# Designing a nanobody against the ribonuclease P protein of Mangrovibacterium

A phenylalanine on one strand of the Mangrovibacterium ribonuclease P protein component marks this site, with a tyrosine, a tryptophan and a valine from the starting nanobody gathered around it. The target sequence may represent just one domain of the protein. Every structure here is computed, and every gain, loss or unchanged result is an estimate from those models, with nothing measured.

Target sequence: MGEFCLSKSDRLHSKKLIGELFEQGESFFVFPLKVVFLKASFDDGKAVKAAFSVSKRNFKRAVKRNYLKRLMREAYRLNRPALSSFLDERGEQLSVMFIYAAKELRDYQTVEKGMLKALDKLKLMLGDPE

Starting nanobody, the binder: EVQLVESGGGLVQTGGSLRLSCTASGSIPNLRWIGWYRQVPGTQYELVAGITSRGRIAYEDSVKGRFTISRDNAKNTLYLQMNSLKPEDTGMYYCAGDQAFDLDVSWGQGTQVTVSS

Folding the sequences together gives this model.
Amino acid sequence: MGEFCLSKSDRLHSKKLIGELFEQGESFFVFPLKVVFLKASFDDGKAVKAAFSVSKRNFKRAVKRNYLKRLMREAYRLNRPALSSFLDERGEQLSVMFIYAAKELRDYQTVEKGMLKALDKLKLMLGDPE
Amino acid sequence: EVQLVESGGGLVQTGGSLRLSCTASGSIPNLRWIGWYRQVPGTQYELVAGITSRGRIAYEDSVKGRFTISRDNAKNTLYLQMNSLKPEDTGMYYCAGDQAFDLDVSWGQGTQVTVSS
């Protein structure tokens, strides 16, 4: 239960950290998700803090954006332990934002497949030297 | 919004090679991410290869060792060298990327790659 929880401390809330993420972070796209990430330092010992967003250009109705955010959060929540363990073993911490960047609504299965691939690519990119 | 134009697709036999090119309207080093994606009709886009602004590279497992992504900043062009092509590599290949602070991904029009047996 604990390792699959997505608590308040697992979420990226700081405007400063979100700003740094967008200004200094790297990104990639794995359908339907755009991922922006930046190594960070947190006082509370968490390995990852995550935020979730939906492109307003593609989804002008908040109901649709909130639906897509819920899908992304659930897919992340269920699959995040591998990324957290990877970072803990390396003594590293990460700020990440998952952005739904596809133009059409997609179902949970599509979002989860994208999330799994995105989490795998994150580990690969963080494992390589800059 | 960055504009991306692909070229270099075509028909080749199994074992052959192609080099895809993607020219951007904005500077490629200013893109946070740029990469190659492929799609067979009725399927989802598959990431083939991509480069981040800091030079981090990712490849799809099925193309690793056969395909090489690179960029030429002077020509503002992203390349995909595709060697040892297989029928499974057939599809429409797209260049896609993004800039900082943009929530969207910019896509090219695509270039067809067909690998015959």

Both chains are numbered sequentially, without an antibody numbering scheme. The phenylalanine is target F29, and its partners are binder Y37, W107 and V105. The binder's CDR1 lies near target F22 through F28, CDR2 meets target E26 and M125, and CDR3 reaches from target F22 past K34 to the loop carrying R57. All substitutions are in the binder, and each design is built on and compared with the current lead, initially this starting sequence.

## T52A+R56Y+L103V

The modelled interface deteriorates sharply with T52A+R56Y+L103V. In the starting CDR2, T52 hydrogen-bonds to target E26, and R56 forms salt bridges with target E26 and E130. In CDR3, L103 packs against target F22, S55 and I99. The substitutions remove a hydroxyl, a charge and some hydrophobic reach at once. No reliable pose emerges, so the loss cannot be divided among them.

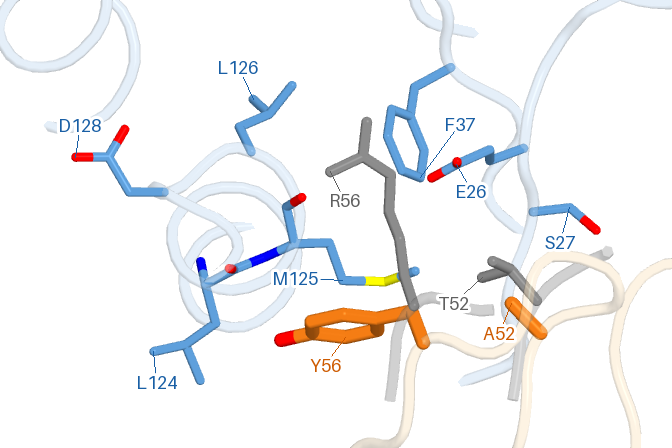
R56Y and T52A near target E26, M125 and D128, with old side chains in gray, new ones in orange and target residues in blue. Dashes in these pictures mark polar contacts in a single prediction; the discussion ignores those that don't recur across predictions.

## R56H+I57V+A100V

R56H+I57V+A100V also brings a large deterioration, and the model cannot place the binder with confidence. Histidine is shorter than arginine and mostly uncharged, so it may serve the target's acidic residues poorly. However, binder I57 has no consistent target contact and A100 only grazes target F22, so the effects of the two valines are hard to judge.

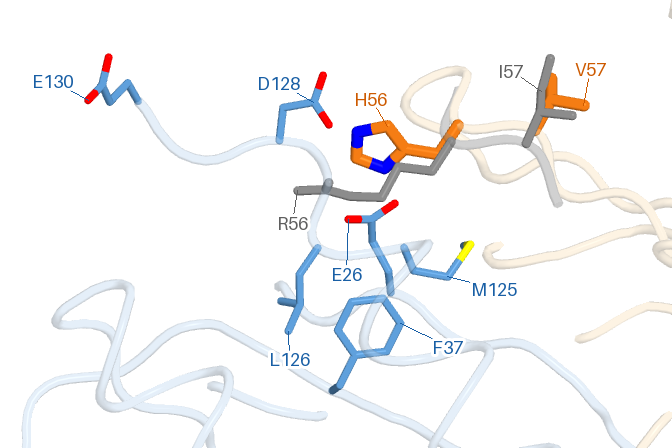
R56H and I57V beside target E26, M125, D128 and E130.

## A100R

With A100R alone, the modelled interface improves greatly, and this design becomes the current lead. The CDR3 arginine only brushes target F22 and E23. Elsewhere, binder W33 gains hydrogen bonds to target S27, while binder R56 loses its bond to the backbone of target M125 and binder R32 comes close to the like-charged target K34. A positive charge near E23 may help, but the direct contacts do not account for so large a gain.

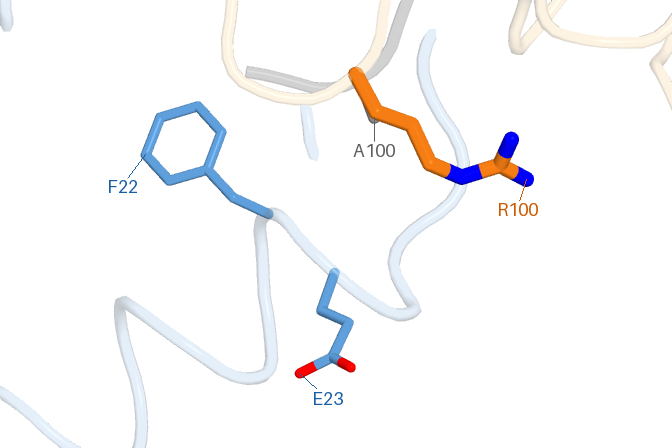
A100R next to target F22 and E23.

## R100M+L103D+D104L

Combining R100M+L103D+D104L makes the modelled interface deteriorate markedly. M100 hardly reaches target E23. D103 hydrogen-bonds to target S55 but gives up leucine's packing against target F22 and I99. L104 still rests against target R57, without aspartate's salt bridge or its hydrogen bonds to target S55 and N58. Putting a charge beside hydrophobic residues is a plausible cost, though it is not tested separately.

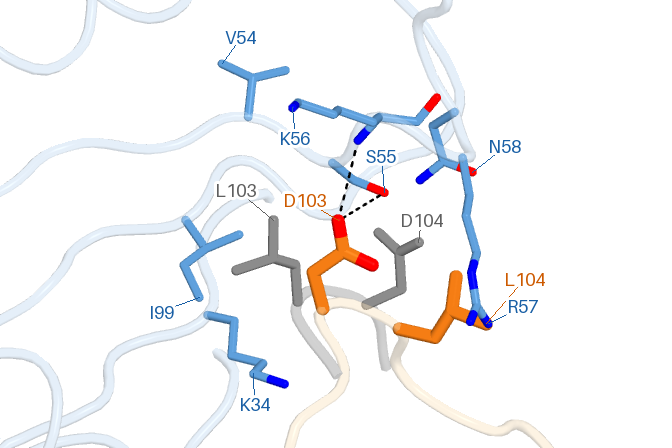
L103D and D104L among target S55, R57, N58 and I99.

## R56K+L103N+D104N

A steep deterioration follows R56K+L103N+D104N, which yields no dependable pose. Binder R56 has no stable contact in the current lead, making the CDR3 pair the likelier cause. Asparagine puts a polar group where L103 meets target F22 and I99, and at binder position 104 it removes the charge that pairs with target R57.

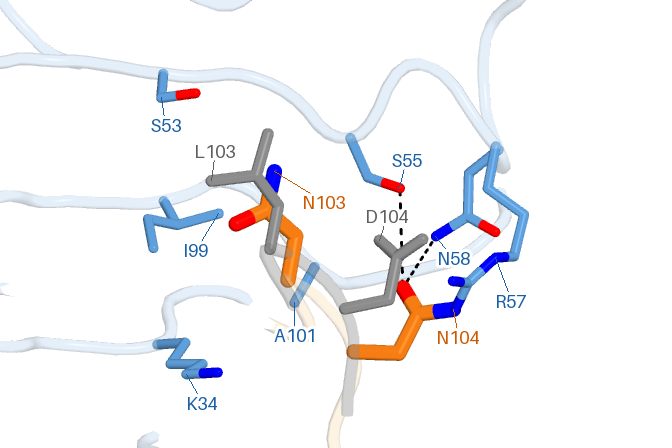
L103N and D104N near target S55, R57, N58 and I99.

## R100L

R100L by itself causes the modelled interface to deteriorate severely, leaving the binder's position unresolved. Although the arginine makes only glancing contact with target F22 and E23, leucine cannot stand in for it. This suggests that its length, charge or hydrogen-bonding ability matters more than those contacts indicate.

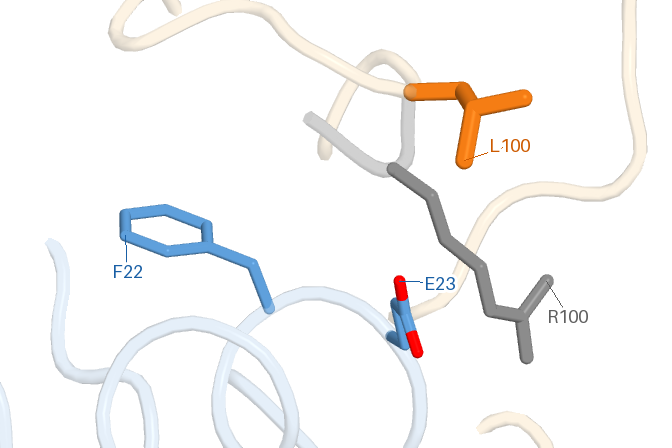
R100L alongside target F22 and E23.

## F101L

The modelled interface deteriorates heavily under F101L, again without a trustworthy pose. In the current lead, this CDR3 phenylalanine packs against the target's helical F22 and E23. Leucine is also hydrophobic, so the missing feature is probably the broad, flat ring.

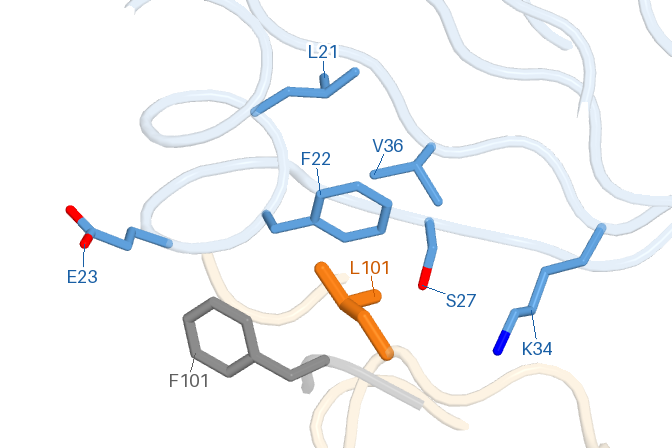
F101L with target F22, E23 and K34.

## R32Q+R56K+F101Y

R32Q+R56K+F101Y improves the modelled interface and becomes the current lead. In CDR1, Q32 trades arginine's hydrogen bonds to the backbone of target F22 and G25 for a hydrogen bond and packing with target S27. It also removes the positive charge near target K34. K56 forms a salt bridge with target E26 and bonds to the backbone of target M125, while Y101 preserves the ring against target F22 and E23.

Binder R100 now packs against those two residues and bonds to the F22 backbone, perhaps using room that R32 vacates. Binder W33 loses its hydrogen bonds to target S27 and its packing on F29. The net gain belongs to the three substitutions together.

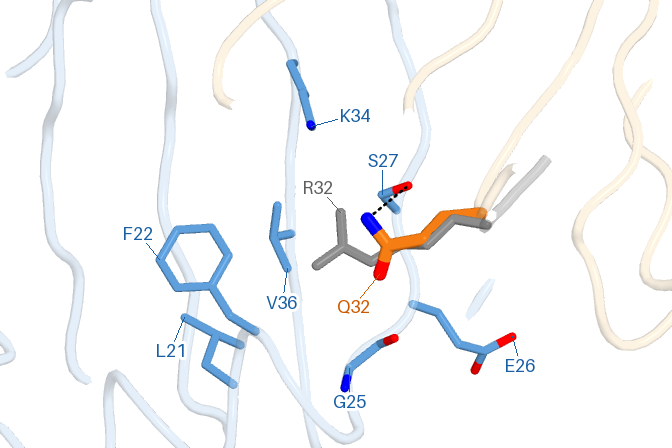
R32Q near target F22, G25, S27 and K34.

## D98S

D98S produces a major deterioration, and no convincing pose remains. This CDR3 aspartate hydrogen-bonds to target S27 and forms a salt bridge with target K34. Serine can still hydrogen-bond, but it is shorter and neutral, which points to the reach and charge of the carboxylate as important.

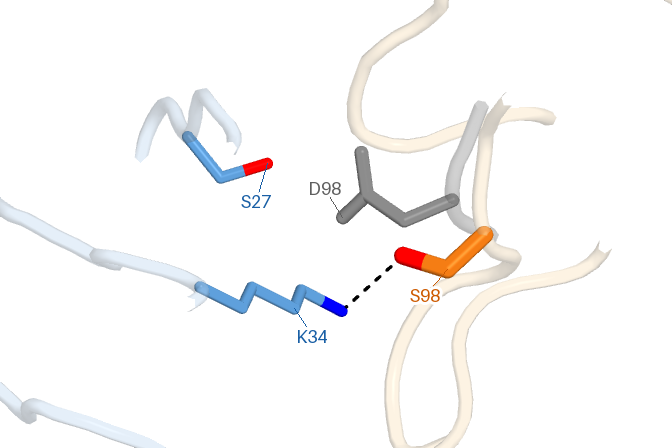
D98S beside target S27 and K34.

## A58L

The modelled interface improves with A58L, which is carried forward into the current lead. The CDR2 alanine scarcely reaches target K121 and L124, whereas leucine packs against both and against target M125. Along with the hydrocarbon part of the lysine, these helix residues offer a nonpolar surface, and the longer side chain appears to fill the gap to it.

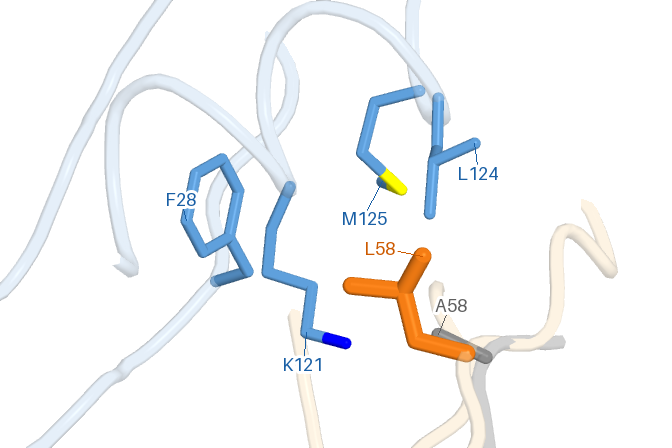
A58L against target F28, K121, L124 and M125.

## V105P

After V105P, the modelled interface deteriorates substantially. Valine at this CDR3 position packs against target F29, K34 and A101, while proline retains only F29. Proline also restricts the backbone and may reshape the loop. New hydrogen bonds from binder Q32 to the target G25 backbone and from binder Q44 to target T110 do not compensate.

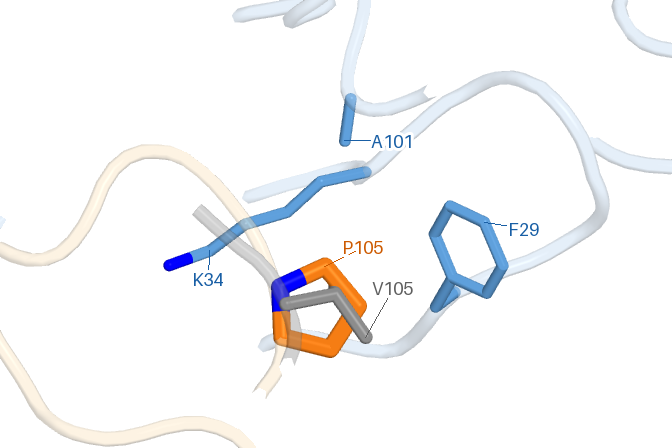
V105P among target F29, K34 and A101.

## W33Y+R54K+L58V

W33Y+R54K+L58V leads to a large deterioration, with no well-defined pose. In the current lead, W33 packs against target S27 and F28, R54 pairs with target E26 and bonds to the Q24 backbone, and L58 covers the target helix around L124. Each substitution keeps the chemical class but shrinks the side chain. Lost reach may be the problem, although no single position is implicated.

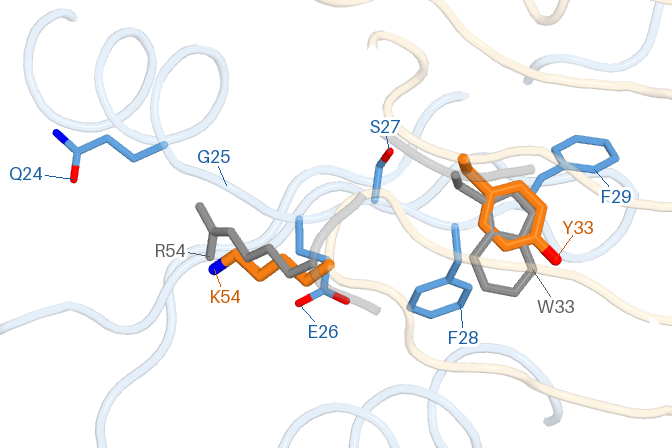
W33Y and R54K along target Q24, E26, S27 and F28.

## T52R

With T52R, the modelled interface deteriorates considerably. Threonine makes only marginal contact with target E26, S27 and M125 in the current lead. Arginine adds packing on E26 and M125 and a salt bridge to E26, and binder D104 gains a hydrogen bond to target S55. However, binder R54 loses its bond to the target Q24 backbone. The contacts alone do not explain the drop, but with binder R54 and K56 already at E26, another bulky cation may crowd them.

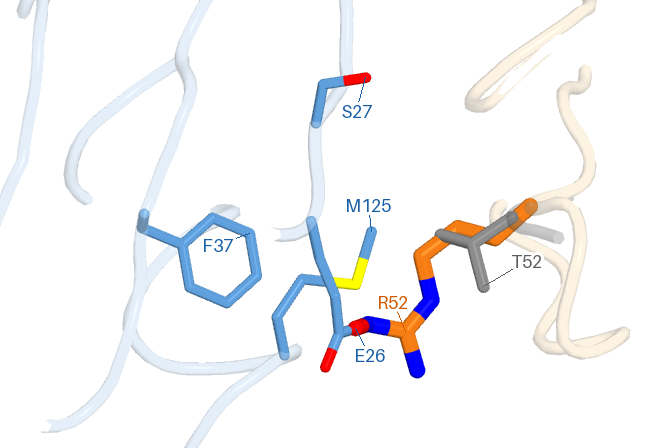
T52R near target E26, S27 and M125.

## W33M+L58F+R100H

The modelled interface deteriorates sharply for W33M+L58F+R100H, and the binder's placement is uncertain. Methionine removes the ring lying against target S27 and F28, and phenylalanine may fit the target helix less well than leucine. Histidine is unlikely to reproduce the hydrogen bonds that R100 now makes to the backbone of target F22, E23 and G25. Any of these could contribute.

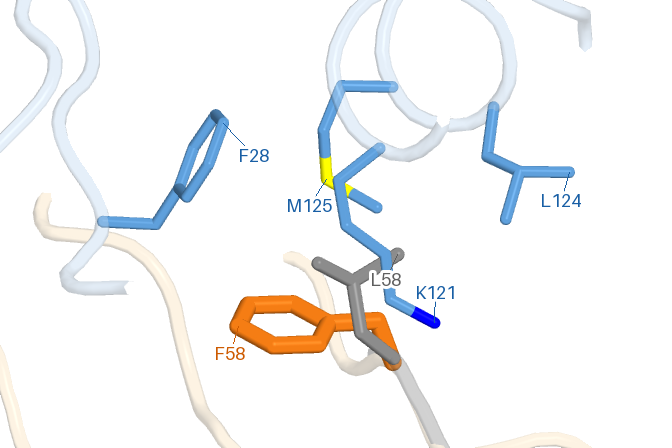
L58F facing target F28, K121, L124 and M125.

## D104Q

D104Q leaves the modelled interface essentially unchanged, and the current lead stays. Glutamine keeps the hydrogen bond to target N58 and packs against target R57 in place of the salt bridge. Binder Q99 also gains a backbone hydrogen bond to target K34. The charge at position 104 seems dispensable, perhaps because binder D102 also pairs with R57. This casts more suspicion on position 103 in the designs that changed both 103 and 104.

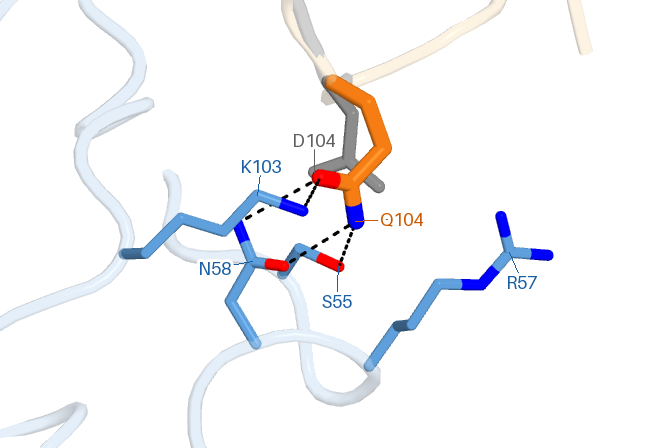
D104Q beside target S55, R57 and N58.

## R32Q+R56K+A58L+A100R+F101Y

The best design overall carries R32Q+R56K+A58L+A100R+F101Y. Its modelled interface is greatly improved over the start and is predicted with confidence.

Final nanobody: EVQLVESGGGLVQTGGSLRLSCTASGSIPNLQWIGWYRQVPGTQYELVAGITSRGKILYEDSVKGRFTISRDNAKNTLYLQMNSLKPEDTGMYYCAGDQRYDLDVSWGQGTQVTVSS

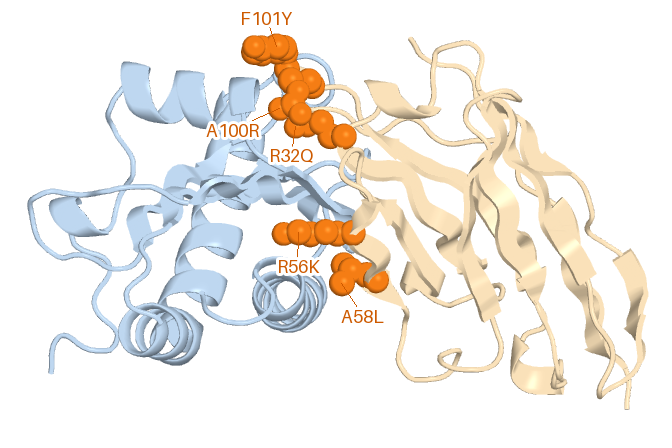
The whole final complex, with the target in pale blue, the binder in pale orange and side chains that differ from the start as orange spheres.

## What this target wants from a binder

The predictions favor a CDR3 with arginine at 100 and an aromatic ring at 101 against target F22 and E23, aspartate at 98 for target K34, and valine at 105 beside target F29. In CDR2, they favor leucine at 58 against the helix bearing target K121, L124 and M125. Position 104 accepts either aspartate or glutamine next to target R57 and N58.

Support is less direct for binder Q32 at target S27 and K56 at target E26, which arrive together with Y101. Binder W33, R54 and L103 also look worth keeping, though each is replaced only in combinations. Binder Y37, Y45 and W107 cover target F29 and F31, and D102 pairs with target R57, but none of these is varied.

The models disfavor leucine at binder 100 or 101, serine at 98, proline at 105 and arginine at 52. Polar residues at 103 are also suspect, and an extra salt bridge is no guarantee of a better modelled interface.